# Shaping a minibinder for a Triticeae cystatin domain

A helix-borne tryptophan marks one side of this binding site, which continues across hydrophobic and polar strand residues to an acidic loop. The target is a cystatin domain-containing protein from Triticeae, and the binder is a helical miniprotein of 84 residues. Every structure here is computed, and every binding verdict comes from a prediction about the interface, not a measurement.

Target sequence: GKKWMGEEVMLAFEKYKEGKSQFKDVVDYGLDELQHQCFSMESDDHTFHHFNFTVKMKKSDGDWSSTPYFAEVKEIYGRKYYSCYELSSYDDGHCNACKN

Starting binder: SEEQRLKLKKLIKDVLALLGISDSKTIDDLLKKAEKGDNPESQARVIRRYVRELADENPGLSKEERKRIMKEVAKELQKFVNEN

Binder helices 3 and 4 supply most of the contacts, from that tryptophan, target W4, to target D44 and D45. Substitutions are always in the binder, and each mutant is compared with its parent, the best design up to that point.

## 1. R45W

Binder R45, in helix 3, forms a salt bridge with target E75. Is R45W likely to make the binder stickier?

No, it is predicted to be far less sticky, and no reliable bound structure emerges. The rigid indole may be too bulky for this spot.

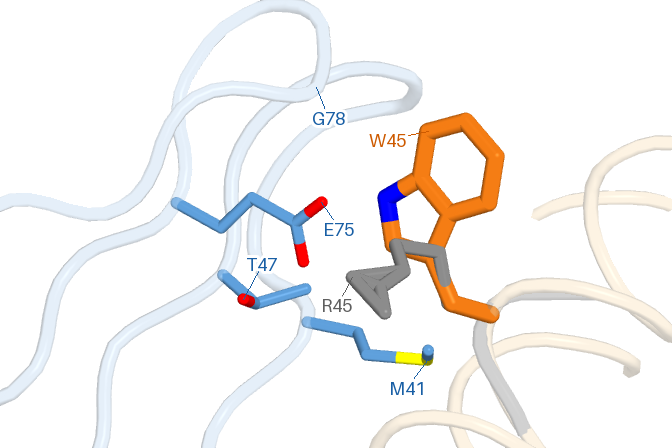
R45W laid onto the parent's pose near target M41, T47 and E75, with the old side chain gray, the new one orange and target residues blue. Only one of the repeated predictions is pictured each time, with dashes for its possible hydrogen bonds; the text goes by what most predictions agree on, which may be fewer bonds.

## 2. R45K/R52P/L77T

Besides binder R45's bridge to target E75, R52 in helix 3 pairs with target D45, and L77 in helix 4 rests on target M41. Which way does affinity move when all three change?

Sharply downward, by prediction, with the binder's placement left uncertain. Proline probably disrupts helix 3, and threonine offers less hydrophobic surface than leucine, but their effects cannot be separated from the lysine's.

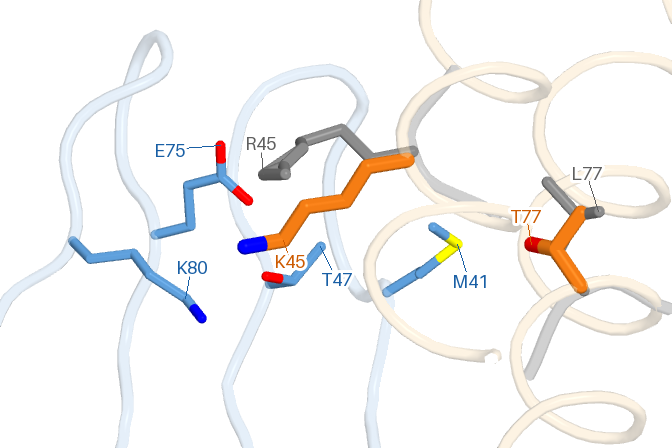
R45K and L77T laid onto the parent's pose, with target M41, T47, E75 and K80.

## 3. P40K

Binder P40, at the start of helix 3, lies against target W4. How should P40K rank against the parent?

Far below it in predicted binding, and without a dependable pose. Proline both starts helices well and stacks well on aromatic rings, so a flexible lysine may give up either benefit.

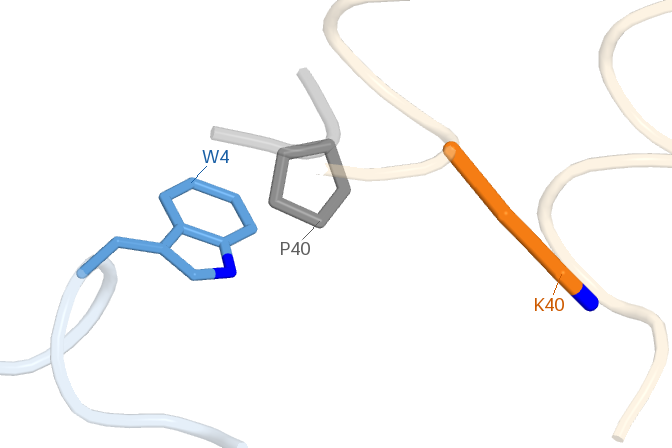
P40K beside target W4.

## 4. R45I

Binder R45 still holds its salt bridge to target E75. Weaker or stronger: the binder with isoleucine there?

Stronger, the prediction says, and this mutant becomes the parent. I45 touches target T47 and E75, while binder E41 gains contact with target H49 and no longer sits near the like charge of target E75. The bridge is evidently dispensable. Given the tryptophan result, the spot seems to suit a compact hydrophobic side chain.

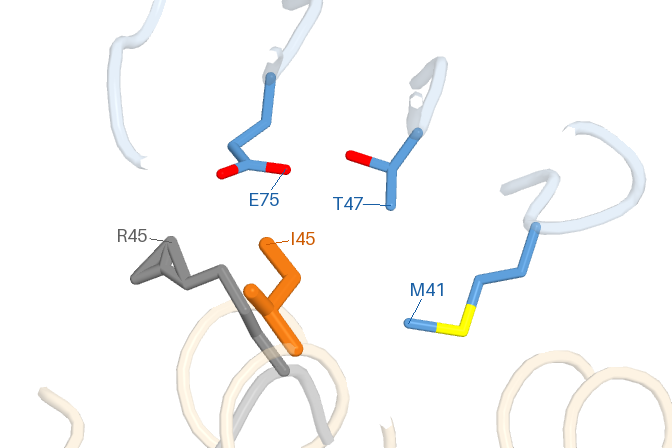
R45I with target M41, T47 and E75.

## 5. E41R/R48H/Q78E

In helix 3, binder E41 touches target W4, F39 and H49, and R48 hydrogen-bonds to the target backbone at M41, S43 and H46. In helix 4, Q78 meets target S40 and M41. Does changing all three count as a gain of binding?

Yes, a gain is predicted, and all three are carried forward in the new parent. R41 keeps the aromatic contacts, reaches target V73 and forms a salt bridge with target E8, though it lies near target K80. H48 hydrogen-bonds to target D44, binder R49 now pairs with that aspartate, and E78 stays on target S40 and M41. Better charge matching is a plausible cause, but this mutant cannot assign credit to any one substitution.

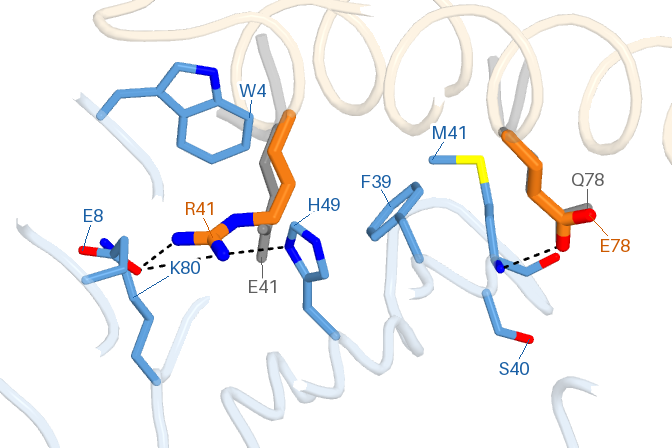
E41R and Q78E among target W4, E8, F39, S40, M41, H49 and K80.

## 6. E76L

Binder E76, in helix 4, has no lasting contact with the target. Is E76L likely to make the binder stickier?

No, predicted binding is about the same, so the parent stays. Leucine also misses the target, leaving its hydrophobic surface nothing there to cover.

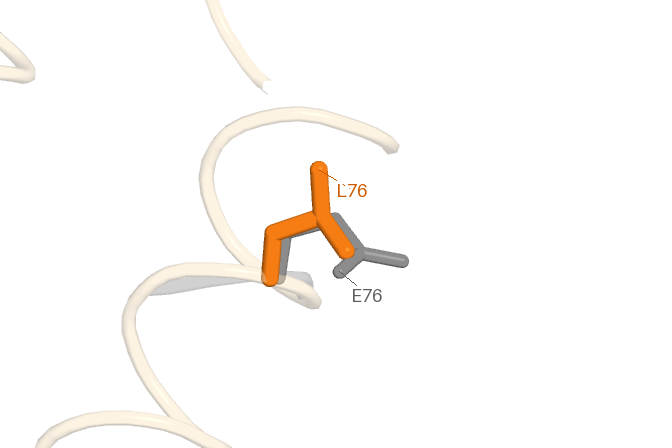
E76L, with no target residue close enough to draw.

## 7. S42A

Binder S42 sits in helix 3 without steadily touching the target. Where does affinity go with S42A?

It stays roughly put in the prediction, and the parent is kept. Alanine generally favors helices, but it adds no contact here.

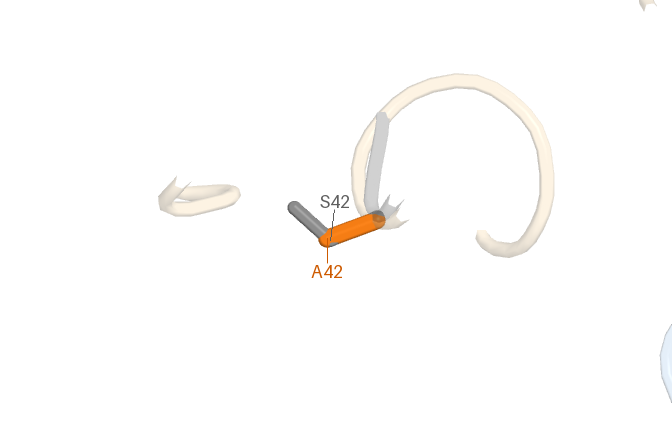
S42A, with no target residue within drawing range.

## 8. E35L

Binder E35 belongs to helix 2 and makes no persistent target contact. Where should E35L rank?

About level with the parent in modelled binding, and it is not adopted. L35 also stays clear of the target, which probably explains why losing the charge matters little.

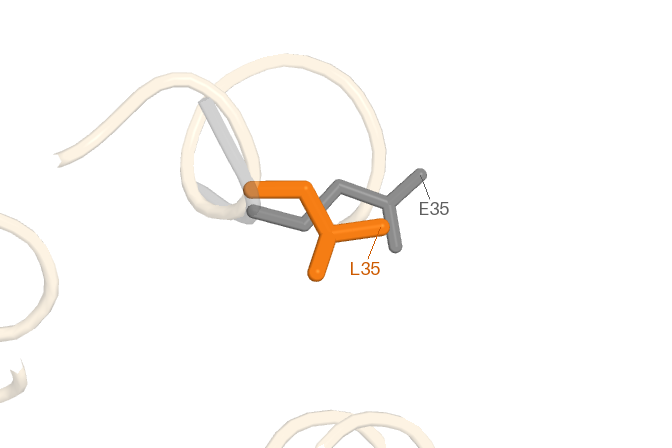
E35L, with no target residue near enough to show.

## 9. E78R

Binder E78 lies against target S40 and M41 and hydrogen-bonds to the M41 backbone. Is the binder weaker or stronger with arginine there?

Weaker, as computed. R78 touches target F39 instead and loses the backbone bond, while binder A74 leaves target M41 and binder H48 leaves target S43. Glutamine and glutamate can both accept a hydrogen bond from the strand's edge, which arginine's side chain cannot.

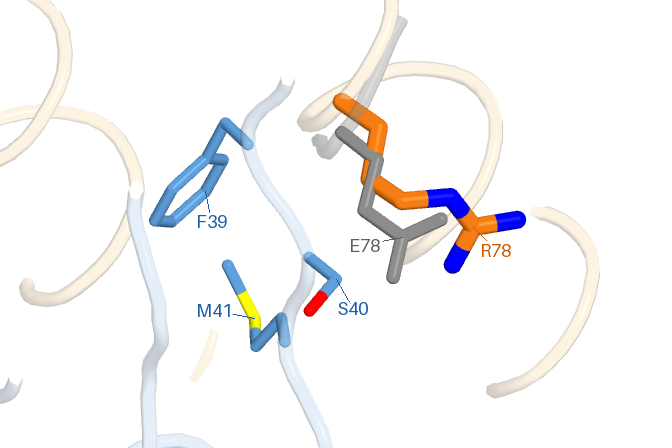
E78R with target F39, S40 and M41.

## 10. V81F

Binder V81, in helix 4, nestles against target W4 and F39. Should V81F be considered a gain-of-binding mutant?

No, a large loss is predicted. F81 reaches further, to target Q37 and H49, but binder N82 loses its hydrogen bonds to target Q37, and binder N84 its bond to target W4. The ring probably wedges the end of the helix away, so touching more residues need not help.

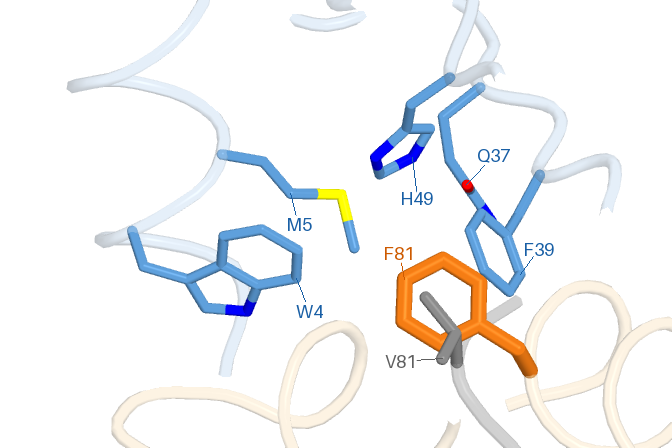
V81F among target W4, M5, Q37, F39 and H49.

## 11. R49E/E78D/N84K

Binder R49 pairs with target D44, E78 bonds to the backbone of target M41, and the terminal N84 bonds through its backbone to target W4. Are these substitutions likely to make the binder stickier?

No, the mutant is expected to be less sticky. E49 loses hold of the target, D78 keeps the backbone bond but no longer rests on target M41, and K84 only grazes target K2. Placing an acid by the acidic loop is a likely cost, though any of the three could contribute.

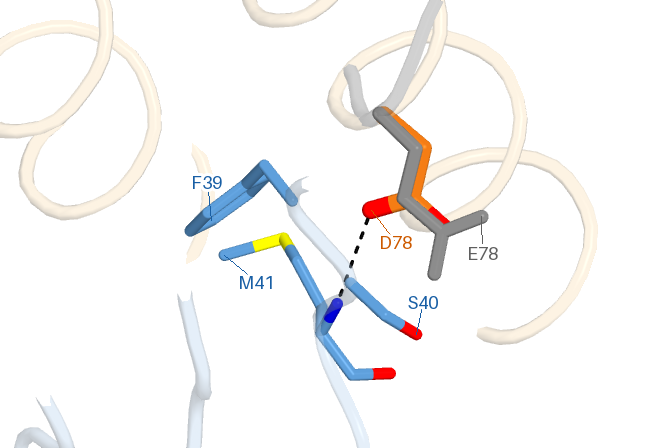
E78D with target F39, S40 and M41.

## 12. K10Q/S24E/D38P

Binder K10 in helix 1, S24 in helix 2 and D38 in a loop all lack steady target contacts. In which direction do these substitutions move affinity?

Hardly anywhere, by prediction, and the parent stands. None of the new residues engages the target, and even the proline seems tolerated in its loop.

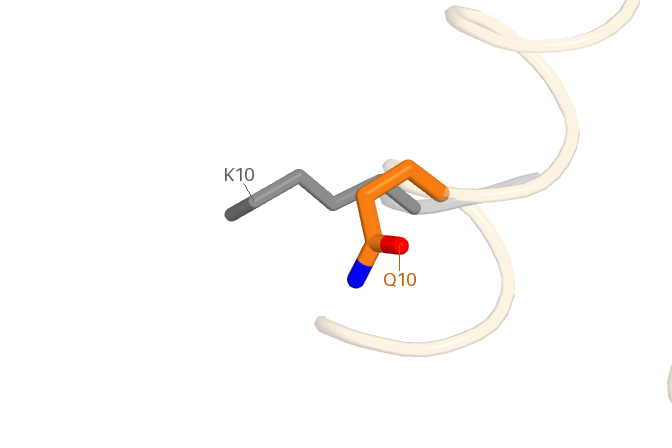
K10Q, with no target residue close enough to appear.

## 13. H48R

Binder H48 touches target M41, S43 and D44, hydrogen-bonding to the last. How should a return to arginine rank?

About level in predicted binding, so histidine remains. R48 bonds to the target backbone at M41, S43 and D44, while binder R49 loses its bridge to target D44. These arrangements appear interchangeable, suggesting that R48H was not the main source of the gain in mutant 5.

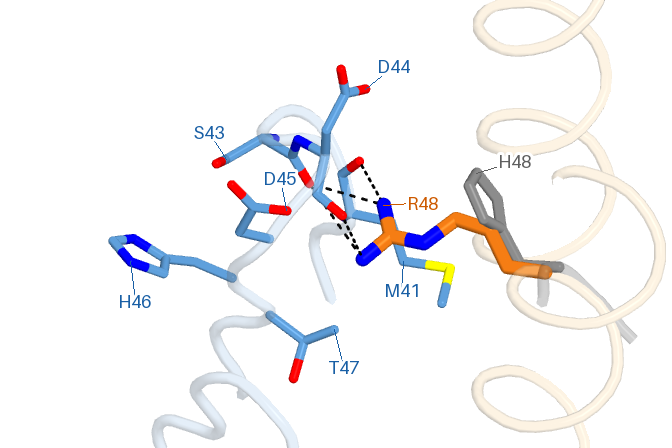
H48R along target M41, S43, D44, D45, H46 and T47.

## 14. L77K

Binder L77 covers target M41. Weaker or stronger with lysine in its place?

Much weaker, according to the prediction. K77 still reaches target M41, but binder I45 and H48 lose some of their hold around target S43 and D44. A charged group is probably a poor partner for the nonpolar methionine.

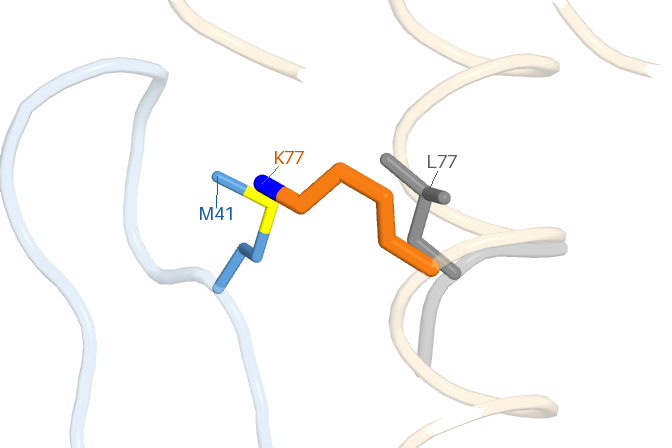
L77K beside target M41.

## 15. R41H

Binder R41 spans target W4, F39, H49 and V73 and pairs with target E8. Is R41H a gain-of-binding substitution?

No, computed binding falls steeply. H41 still touches target W4 and F39 and hydrogen-bonds to target T47, but it is shorter and mostly neutral. Arginine's reach and positive charge likely matter, which also fits the gain seen when it replaced glutamate alongside other changes.

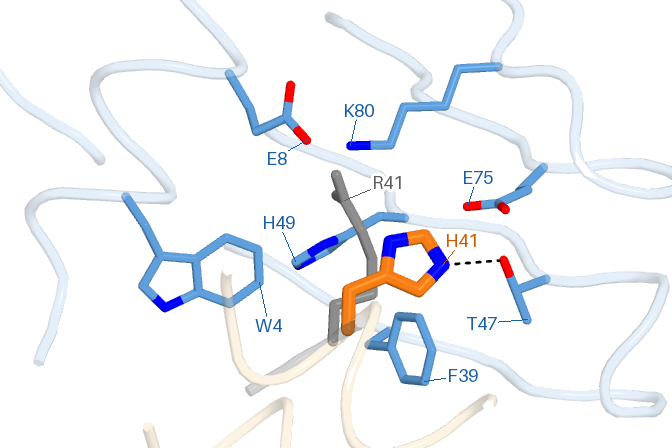
R41H with target W4, E8, F39, T47, H49, E75 and K80.

## 16. L77R/N82L/N84Q

Binder L77 rests on target M41, N82 hydrogen-bonds to target Q37 and the F39 backbone, and N84 bonds to target W4. Would replacing all three make the binder stickier?

No, it is predicted to be far less sticky, with no trustworthy bound arrangement. Arginine puts a charge where lysine fared badly, and leucine cannot make asparagine's side-chain hydrogen bonds. The share of each substitution is unknown.

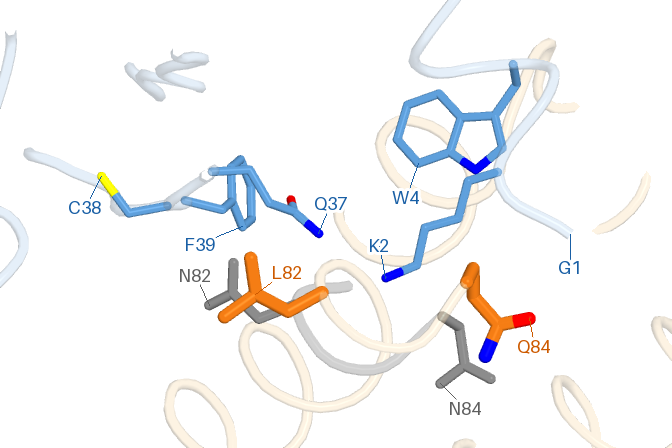
N82L and N84Q near target K2, W4, Q37, C38 and F39.

## 17. R41H/A74M/E78S

Binder R41 bridges to target E8, while A74 and E78 in helix 4 both touch target M41. Which way does affinity move with this combination?

Far downward in the prediction. H41 again turns to target T47, M74 extends to target S43, and S78 touches target F39 while keeping the bond to the target's M41 backbone. R41H alone causes a large predicted loss, so little can be inferred about the other two.

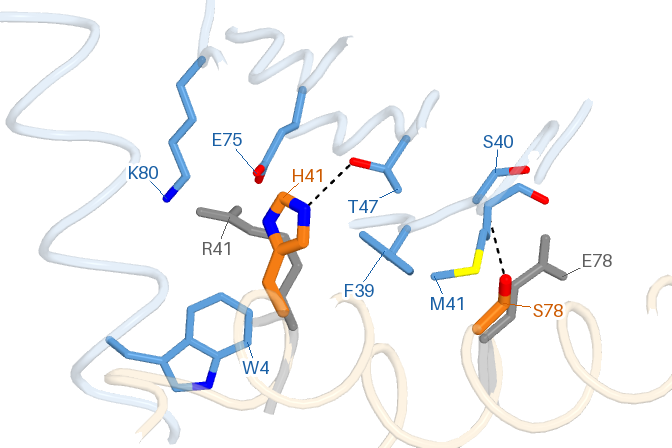
R41H and E78S with target W4, F39, S40, M41, T47, E75 and K80.

## 18. N39M

Binder N39, in the loop before helix 3, touches target W4. Where does N39M rank against the parent?

Roughly level in predicted binding, and the parent is retained. M39 keeps that contact and adds target E8, while binder E78 gains contact with target F39 and binder N82 stops resting on it. These shifts may simply offset one another.

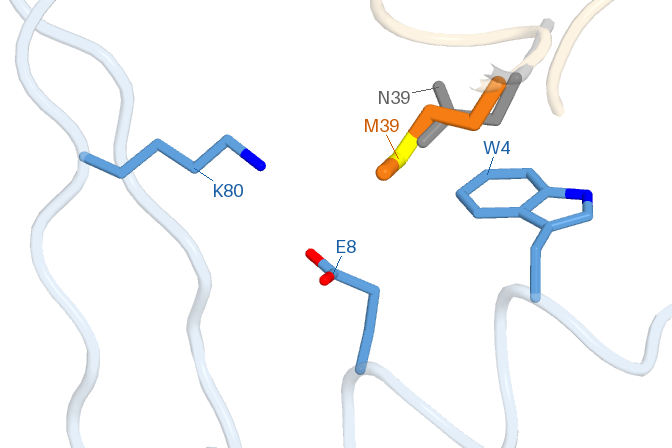
N39M with target W4, E8 and K80.

## Which design comes out best?

Mutant 5, carrying E41R/R45I/R48H/Q78E relative to the start, is predicted to bind far better than the starting binder, and its interface is modelled with confidence.

Final binder: SEEQRLKLKKLIKDVLALLGISDSKTIDDLLKKAEKGDNPRSQAIVIHRYVRELADENPGLSKEERKRIMKEVAKELEKFVNEN

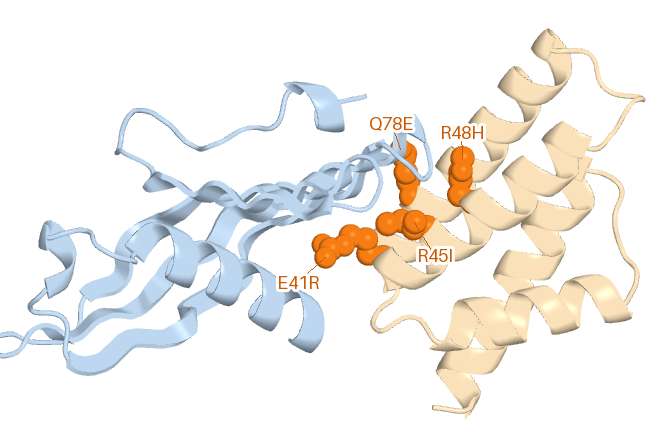
The final complex, with the target pale blue, the binder pale orange and side chains that differ from the start as orange spheres.

## What does this target want from a binder?

The predictions favor close-fitting hydrophobic side chains: binder P40 and V81 against target W4, V81 also on target F39, I45 by target T47, and L77 over target M41. They favor a long, positive residue at binder position 41, where arginine crosses the aromatic patch to target E8.

Along the strand, the preferred designs have a hydrogen-bond acceptor such as binder E78 at the backbone of target M41, and keep binder N82 bonded to target Q37 and F39. Target D44 is met by binder R49 and R52, with histidine or arginine at position 48, though the separate value of those salt bridges is untested.

The predictions disfavor large aromatics at binder positions 45 and 81, lysine at 40 or 77, histidine at 41 and arginine at 78. Proline within helix 3 and an acid at 49 are suspect, but appear only in combinations. The substitutions tried away from the interface leave predicted binding about the same.